The target is a DUF2442 domain-containing protein from Chloroflexota.

Target sequence: MQEPVIHETRNEARGLRFTETHVMVDLADGRIIGVPLHFFPLLEAATDAEKENYRLYGLSIYWDDIDDGIDLTAMISGLYIPPTREYLEELRLSLGARLAATT

Starting binder sequence: HIVIEVNTPGFRISALVDREKGAIYVNILVFLKKAYIYPFVILRLDEPVDLEGIRRRLEKKGASKEVIEEVLETVKEIKELVQ

This is the structural model for those sequences.
């Protein structure tokens, strides 16, 4: 195992809301973190019902309906990169199949 | 709450320990060339880790065998560290 970092945390996500371009996450200490949706194409394409079905665990957010989440520490640290055009095209085809199956 | 973080070039794990509920909330971020993977797993302190369940999720989403083995070993070691 790489060397773990072990610490106590007193900050946590309390809630969130969506804008057209971001997830705005309220933290317990009063900070508001804006997370660009273009890093998260599954979340960006989700229905309102899917977006409402989330769980908060410290500085992590998870959406069961899309099997995707946000690691706020990683987002702030710059570990996320925008998805490639290749992946977006593969995703577009997959989403089309999923929508056809549920319509 | 205690947080355990492991960062490697191929993945990051963040584990939030909740001893009152007997759980570890594990966020697994795997970096692929074209995308990333976010399995979320709840470990029960009173149960063995379902390593094969985690393996299947990672395989389905396209993680390499090498990264999967490192993730599984790290999850095991995190649980051992908490116990």

Every structure and binding effect described here is a computational prediction, not a measurement.

In the first trial, F31Y presumably leaves the binder on par with the parent sequence in binding the target. F31, on the binder's third strand, rests against target L79, and tyrosine only grazes that leucine. The hydroxyl finds no partner, and F31 stays.

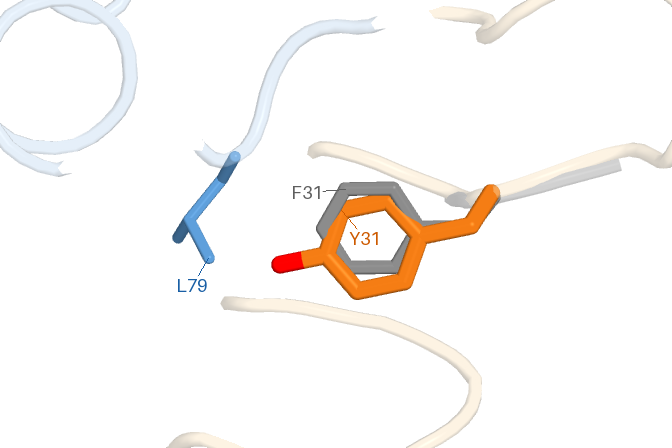
F31Y beside target L79, with the old side chain gray, the new one orange and target residues blue. Only one of the repeated predictions is pictured each time, with dashes for its possible hydrogen bonds; the discussion ignores those that don't recur across predictions.

Per the model, T8M+Y36Q probably enhances recognition of the target. On the binder's first strand, methionine lies against target Q2 as threonine did. On the fourth, Y36 hydrogen-bonds to the backbone of target F39 and touches target F40 and Y80. Glutamine keeps Y80 but turns to target I81, contacting it and bonding to its backbone. A flexible amide suits an exposed backbone group, though neither change can be credited alone. The pair becomes the parent sequence.

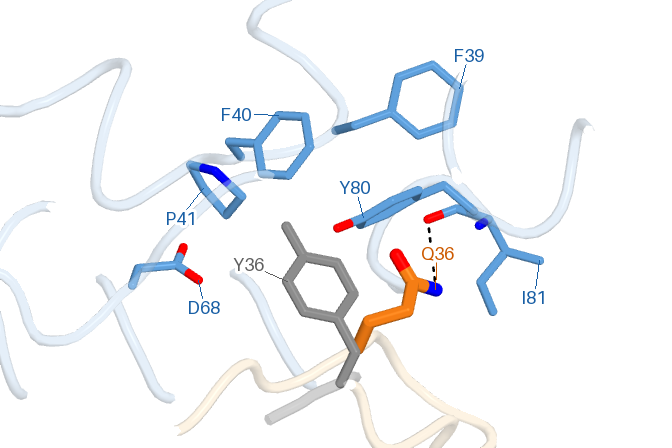
Y36Q with target F39, F40, Y80 and I81.

According to the prediction, the L16A+L32E variant binds worse than the parent sequence. L16, on the binder's second strand, leans on target Y57, while L32, on the third, just brushes target I81. Neither replacement holds a steady contact. Uncovering the tyrosine ring is a plausible cost, but the glutamate may contribute too.

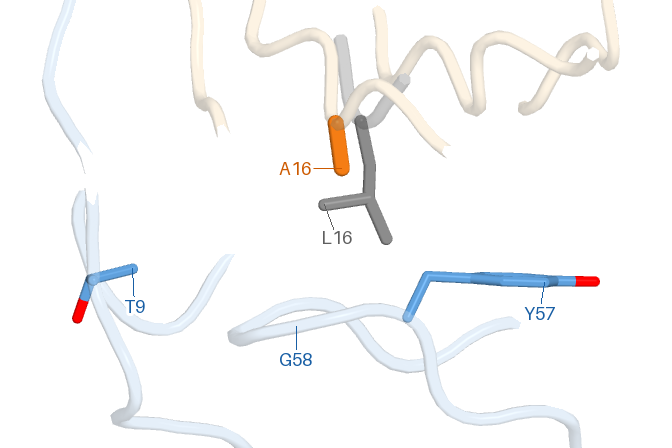
L16A near target Y57 and G58.

E5K+Y25Q is predicted to be strongly affinity-reducing. Binder E5 pairs through its backbone with target V5, as part of a sheet shared between the proteins. Lysine instead forms a salt bridge with target E8, and the backbone bonds from binder H1 and V3 to target T9 and H7 vanish. Glutamine, on the third strand, preserves Y25's contact with target Y57. The lost strand pairing likely outweighs the new ion pair.

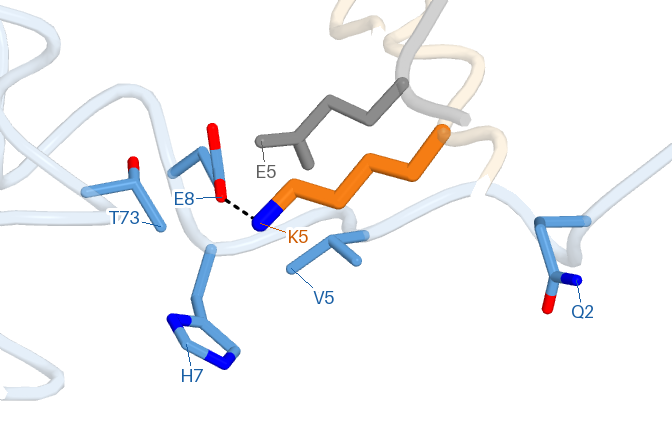
E5K with target V5, H7 and E8.

In the I2A+I4D variant, predicted recognition is far poorer. These first-strand isoleucines lie against target E8 and I6, respectively. Both contacts disappear, the binder shifts, and its H1 and V3 again lose their backbone bonds. Isoleucine favors a strand and supplies nonpolar surface, whereas aspartate is a poor strand former and an awkward neighbor for target I6.

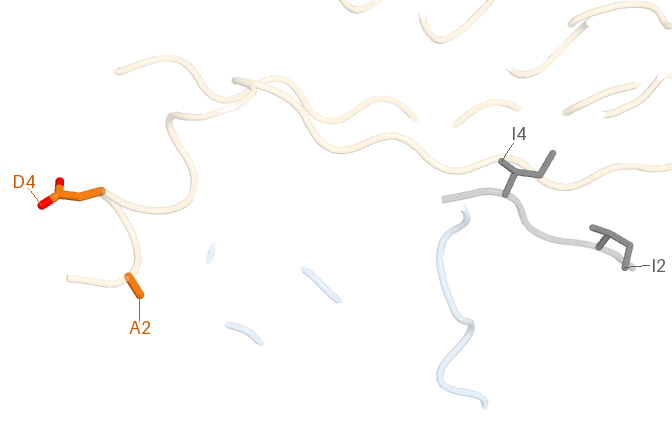
I2A+I4D, with the old binder laid onto the new pose and no target residue close enough to draw.

For binding, Y38L presumably puts the binder level with the parent sequence. Y38, on the binder's fourth strand, covers target G69, I70 and D71 and hydrogen-bonds to target S60. Leucine covers the same stretch, losing the S60 bond but making a backbone hydrogen bond with target D68. The aromatic ring seems dispensable, although the change is not kept.

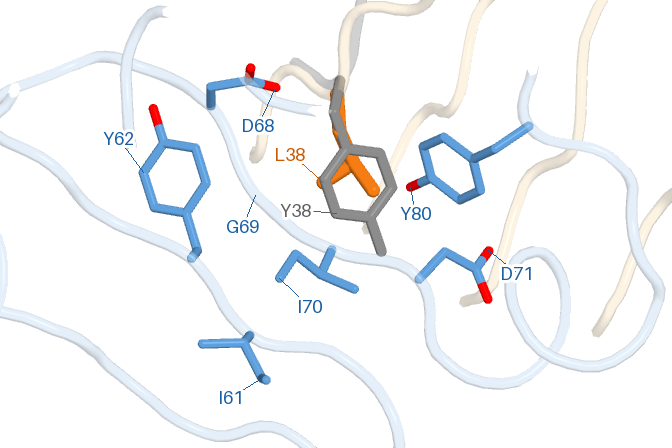
Y38L with target D68, G69, I70 and D71.

The model suggests that R57G severely impairs recognition. From the binder's first helix, R57 forms a salt bridge with target D67 and a hydrogen bond with target Y62. Glycine makes neither, and binder I2, I4 and R12 also lose contacts. This lone change marks the arginine as important, probably as an anchor, though glycine may also weaken the helix.

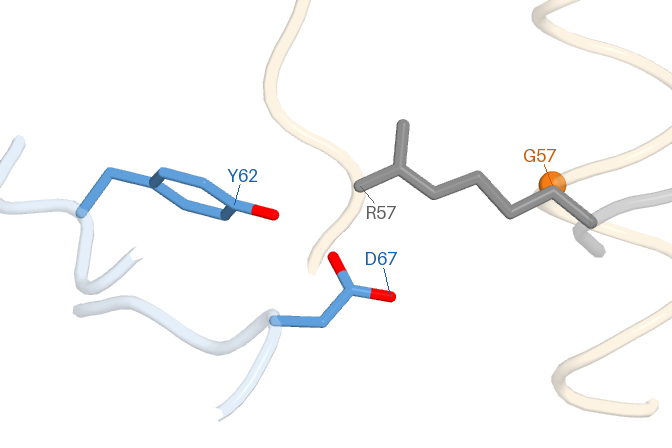
R57G with target Y62 and D67.

The Q36E variant is predicted to bind worse than the parent sequence. Glutamate retains the contact with target Y80 and the bond to the backbone of target I81, but no longer nestles against I81. Since the two side chains are nearly the same shape, I suspect the charge, which is costly to shield from water and cannot donate a hydrogen bond as the amide can.

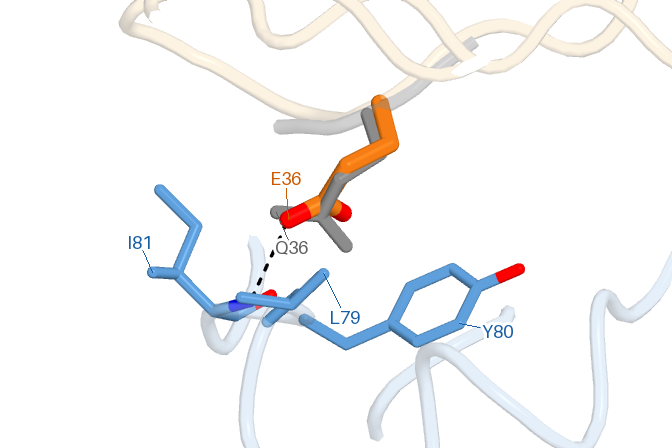
Q36E with target L79, Y80 and I81.

R12F+K61L is computed to be affinity-reducing. R12, on the binder's second strand, forms a salt bridge with target D71, and K61, on the first helix, engages both the carboxylate and the backbone of target D67. Phenylalanine settles against target T73 and L79, while leucine loses touch with the target. The new nonpolar contact apparently cannot repay two salt bridges, whose separate worth is unresolved.

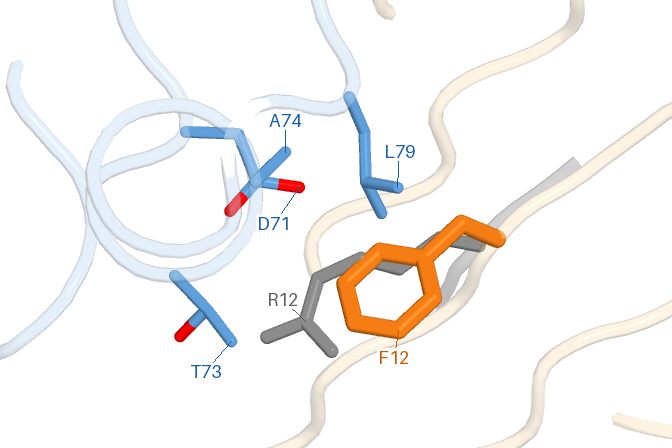
R12F with target D71, T73, A74 and L79.

With F40V+E77A, modelled recognition is poorer. Binder F40, on the fourth strand, spans target R55, Y57 and Y62, and valine reaches only the tyrosines. On the second helix, alanine still touches target M1 as E77 did. The smaller surface at position 40 is the more visible loss, but it is not tested alone.

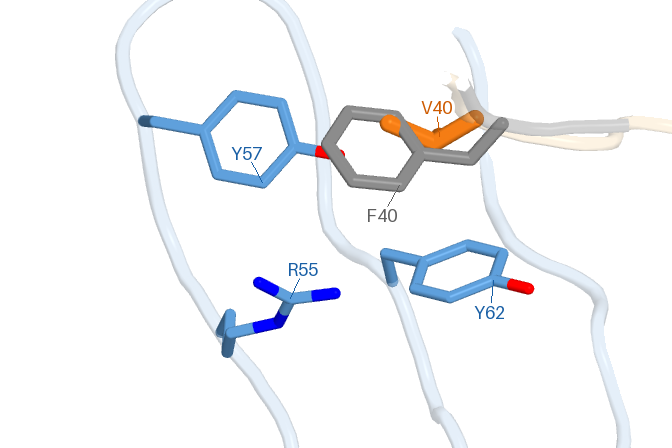
F40V with target R55, Y57 and Y62.

P39L presumably makes the binder far superior to the parent sequence in binding the target. Neither residue at this fourth-strand position contacts the target steadily. Elsewhere, binder H1 gains a hydrogen bond to target E12, and binder R12 moves from target T73 toward A74. The contacts do not explain so large a gain. Proline lacks an amide hydrogen and restricts the backbone, so leucine may allow a more regular strand between binder Y38 and F40. This variant becomes the parent sequence.

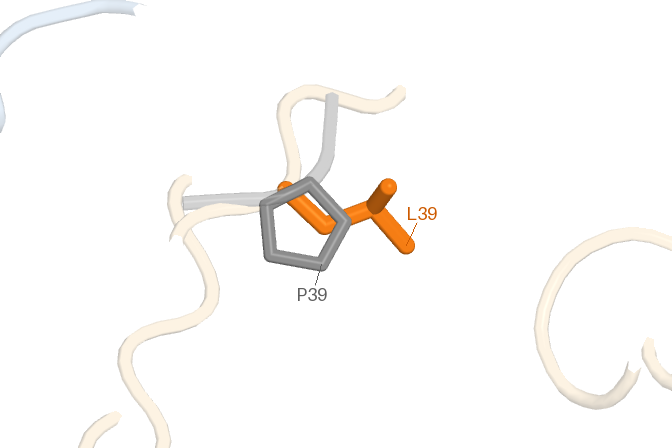
P39L, with no target residue close enough to draw.

Per the model, I4K+Q36Y probably impairs recognition. Lysine gives up binder I4's contact with target I6 and merely skims target E3, while binder H1 and V3 lose their backbone pairing. The restored tyrosine returns to target F39 and F40, abandoning the bond to target I81. Either change could be responsible, although the disturbed first strand recalls the trial containing I4D.

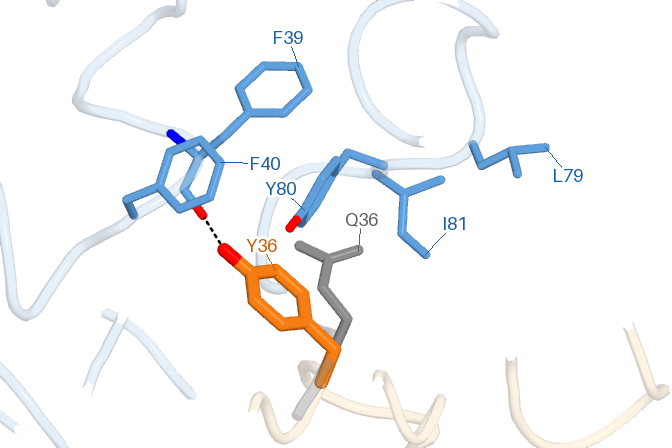
Q36Y with target F39, F40, Y80 and I81.

According to the prediction, the I2N+V6W variant binds much like the parent sequence. On the binder's first strand, asparagine only brushes target H7 and E8, where isoleucine sat against E8. Tryptophan keeps V6's contact with target P4 but drops target M1. Unless the effects cancel, both positions are tolerant, which points toward I4D as the greater problem in I2A+I4D. The pair is not kept.

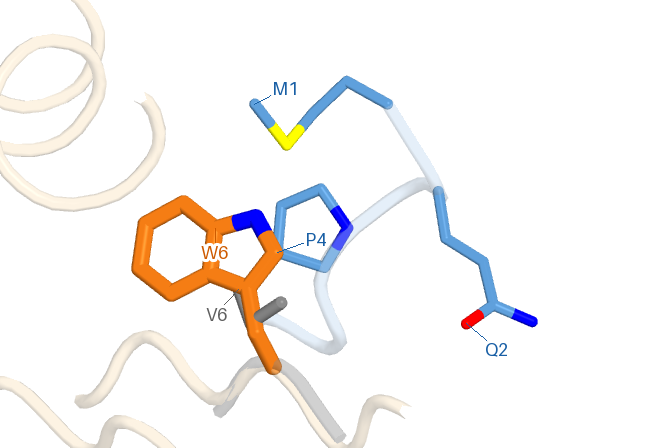
V6W with target M1, Q2 and P4.

L81G is expected to be affinity-reducing. L81, near the end of the binder's second helix, has only a glancing contact with target P4 and I6, and glycine has none. That seems too little to explain the result, so glycine may be loosening the helix or the binder's own packing.

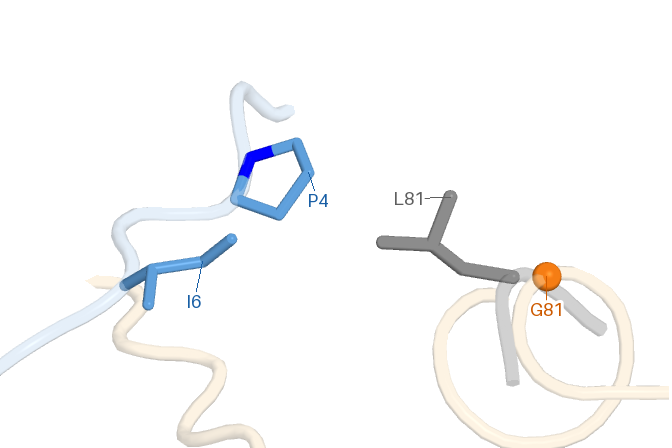
L81G with target P4 and I6.

In the E5A+A35W variant, predicted recognition is poorer. Alanine loses binder E5's hydrogen bond to target H7 and its backbone pairing with target V5, and binder H1 separates from target T9. On the fourth strand, tryptophan keeps A35's contacts with target P83 and Y87, adding target P41 and a bond to the backbone of target F39. Those additions apparently fail to offset the frayed strand, though the bulky ring could itself be disruptive.

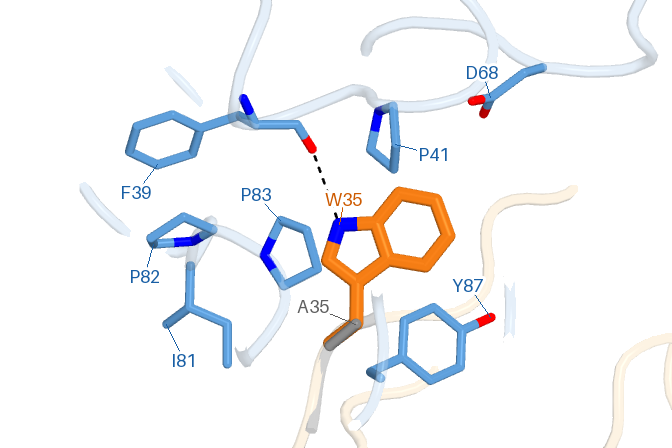
A35W with target F39, P41, P83 and Y87.

N7Y presumably leaves binding comparable to that of the parent sequence. Asparagine and tyrosine at this first-strand position both sit at the fringe of target Q2 and L79. The larger ring finds no firmer hold, and N7 stays.

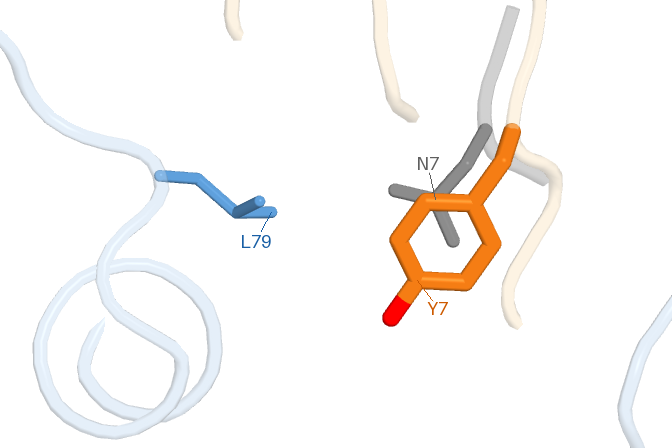
N7Y beside target L79.

The model indicates that Y38D probably impairs recognition. The binder's tyrosine now lies over target D68, G69 and I70. Aspartate keeps G69 and hydrogen-bonds to target Y80, but brings its negative charge close to D68. Since leucine is tolerated here, repulsion and reduced nonpolar cover are likelier causes than the missing ring.

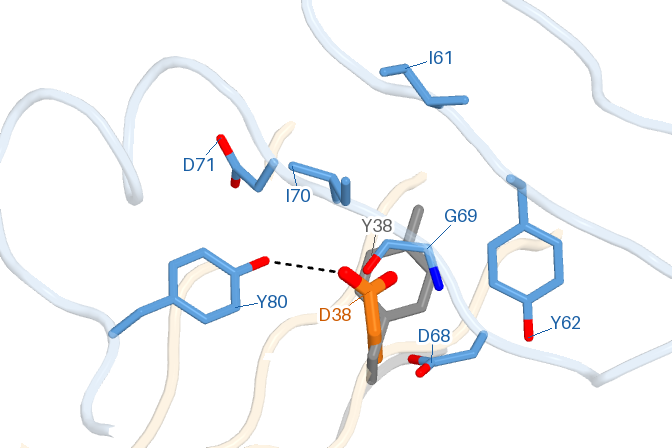
Y38D with target D68, G69, I70 and Y80.

The E5K+K61Y variant is predicted to bind far worse than the parent sequence. The model cannot place it reliably, so there are no new contacts to interpret. The changes remove the glutamate that bonds to target H7 and the lysine that pairs with target D67. Both trials containing E5K fare very badly, which casts suspicion on it without isolating it.

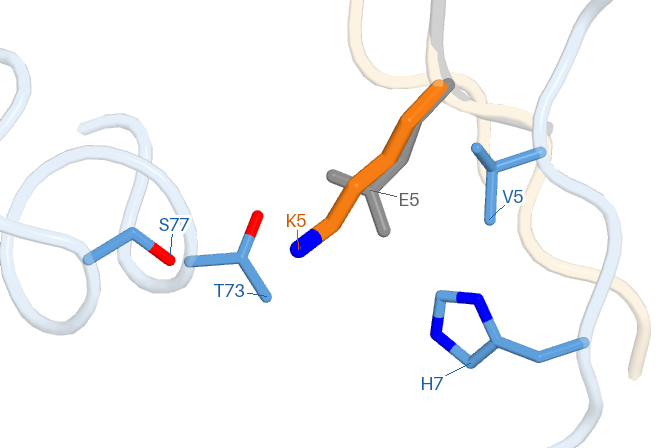
E5K laid onto the earlier design's pose, with target V5 and H7.

L81K is computed to be affinity-neutral. Lysine lays its side chain against target I6, which the binder's leucine only grazes. Unlike glycine, it has a long aliphatic stem and favors helices, so those properties may matter more here than leucine itself. The change is not carried forward.

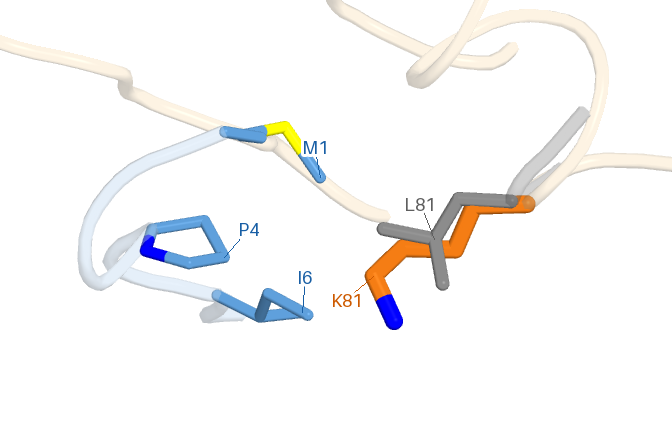
L81K with target M1, P4 and I6.

The best design overall carries T8M+Y36Q+P39L. It is predicted to bind far better than the starting binder, with a confidently modelled interface.

Final binder sequence: HIVIEVNMPGFRISALVDREKGAIYVNILVFLKKAQIYLFVILRLDEPVDLEGIRRRLEKKGASKEVIEEVLETVKEIKELVQ

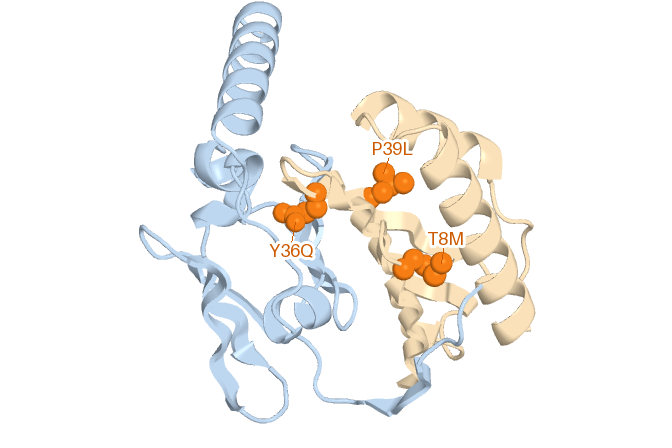
The final complex, with the target pale blue, the binder pale orange and the side chains that differ from the start as orange spheres.

For this target, the predictions favor a binder whose first strand pairs through H1, V3 and E5 with the backbone of target T9, H7 and V5. They favor a nonpolar residue at binder position 4 against target I6, and glutamate at 5 beside target H7, although both are tested only alongside other changes. They also favor positive charges facing the target's aspartates, most clearly binder R57 at D67, with K61 probably supporting it and R12 meeting D71.

On the binder's fourth strand, the model prefers neutral glutamine at 36 for the backbone of target I81, tyrosine or leucine at 38, and leucine over proline at 39, even without direct contact. Large nonpolar residues at binder positions 16 and 40, around target Y57, appear worth keeping, while 2, 6, 7 and 31 tolerate some variation. The predictions disfavor acidic side chains at binder positions 36 and 38, glycine at 57 and 81, and changes that trade the strand pairing for new side-chain contacts.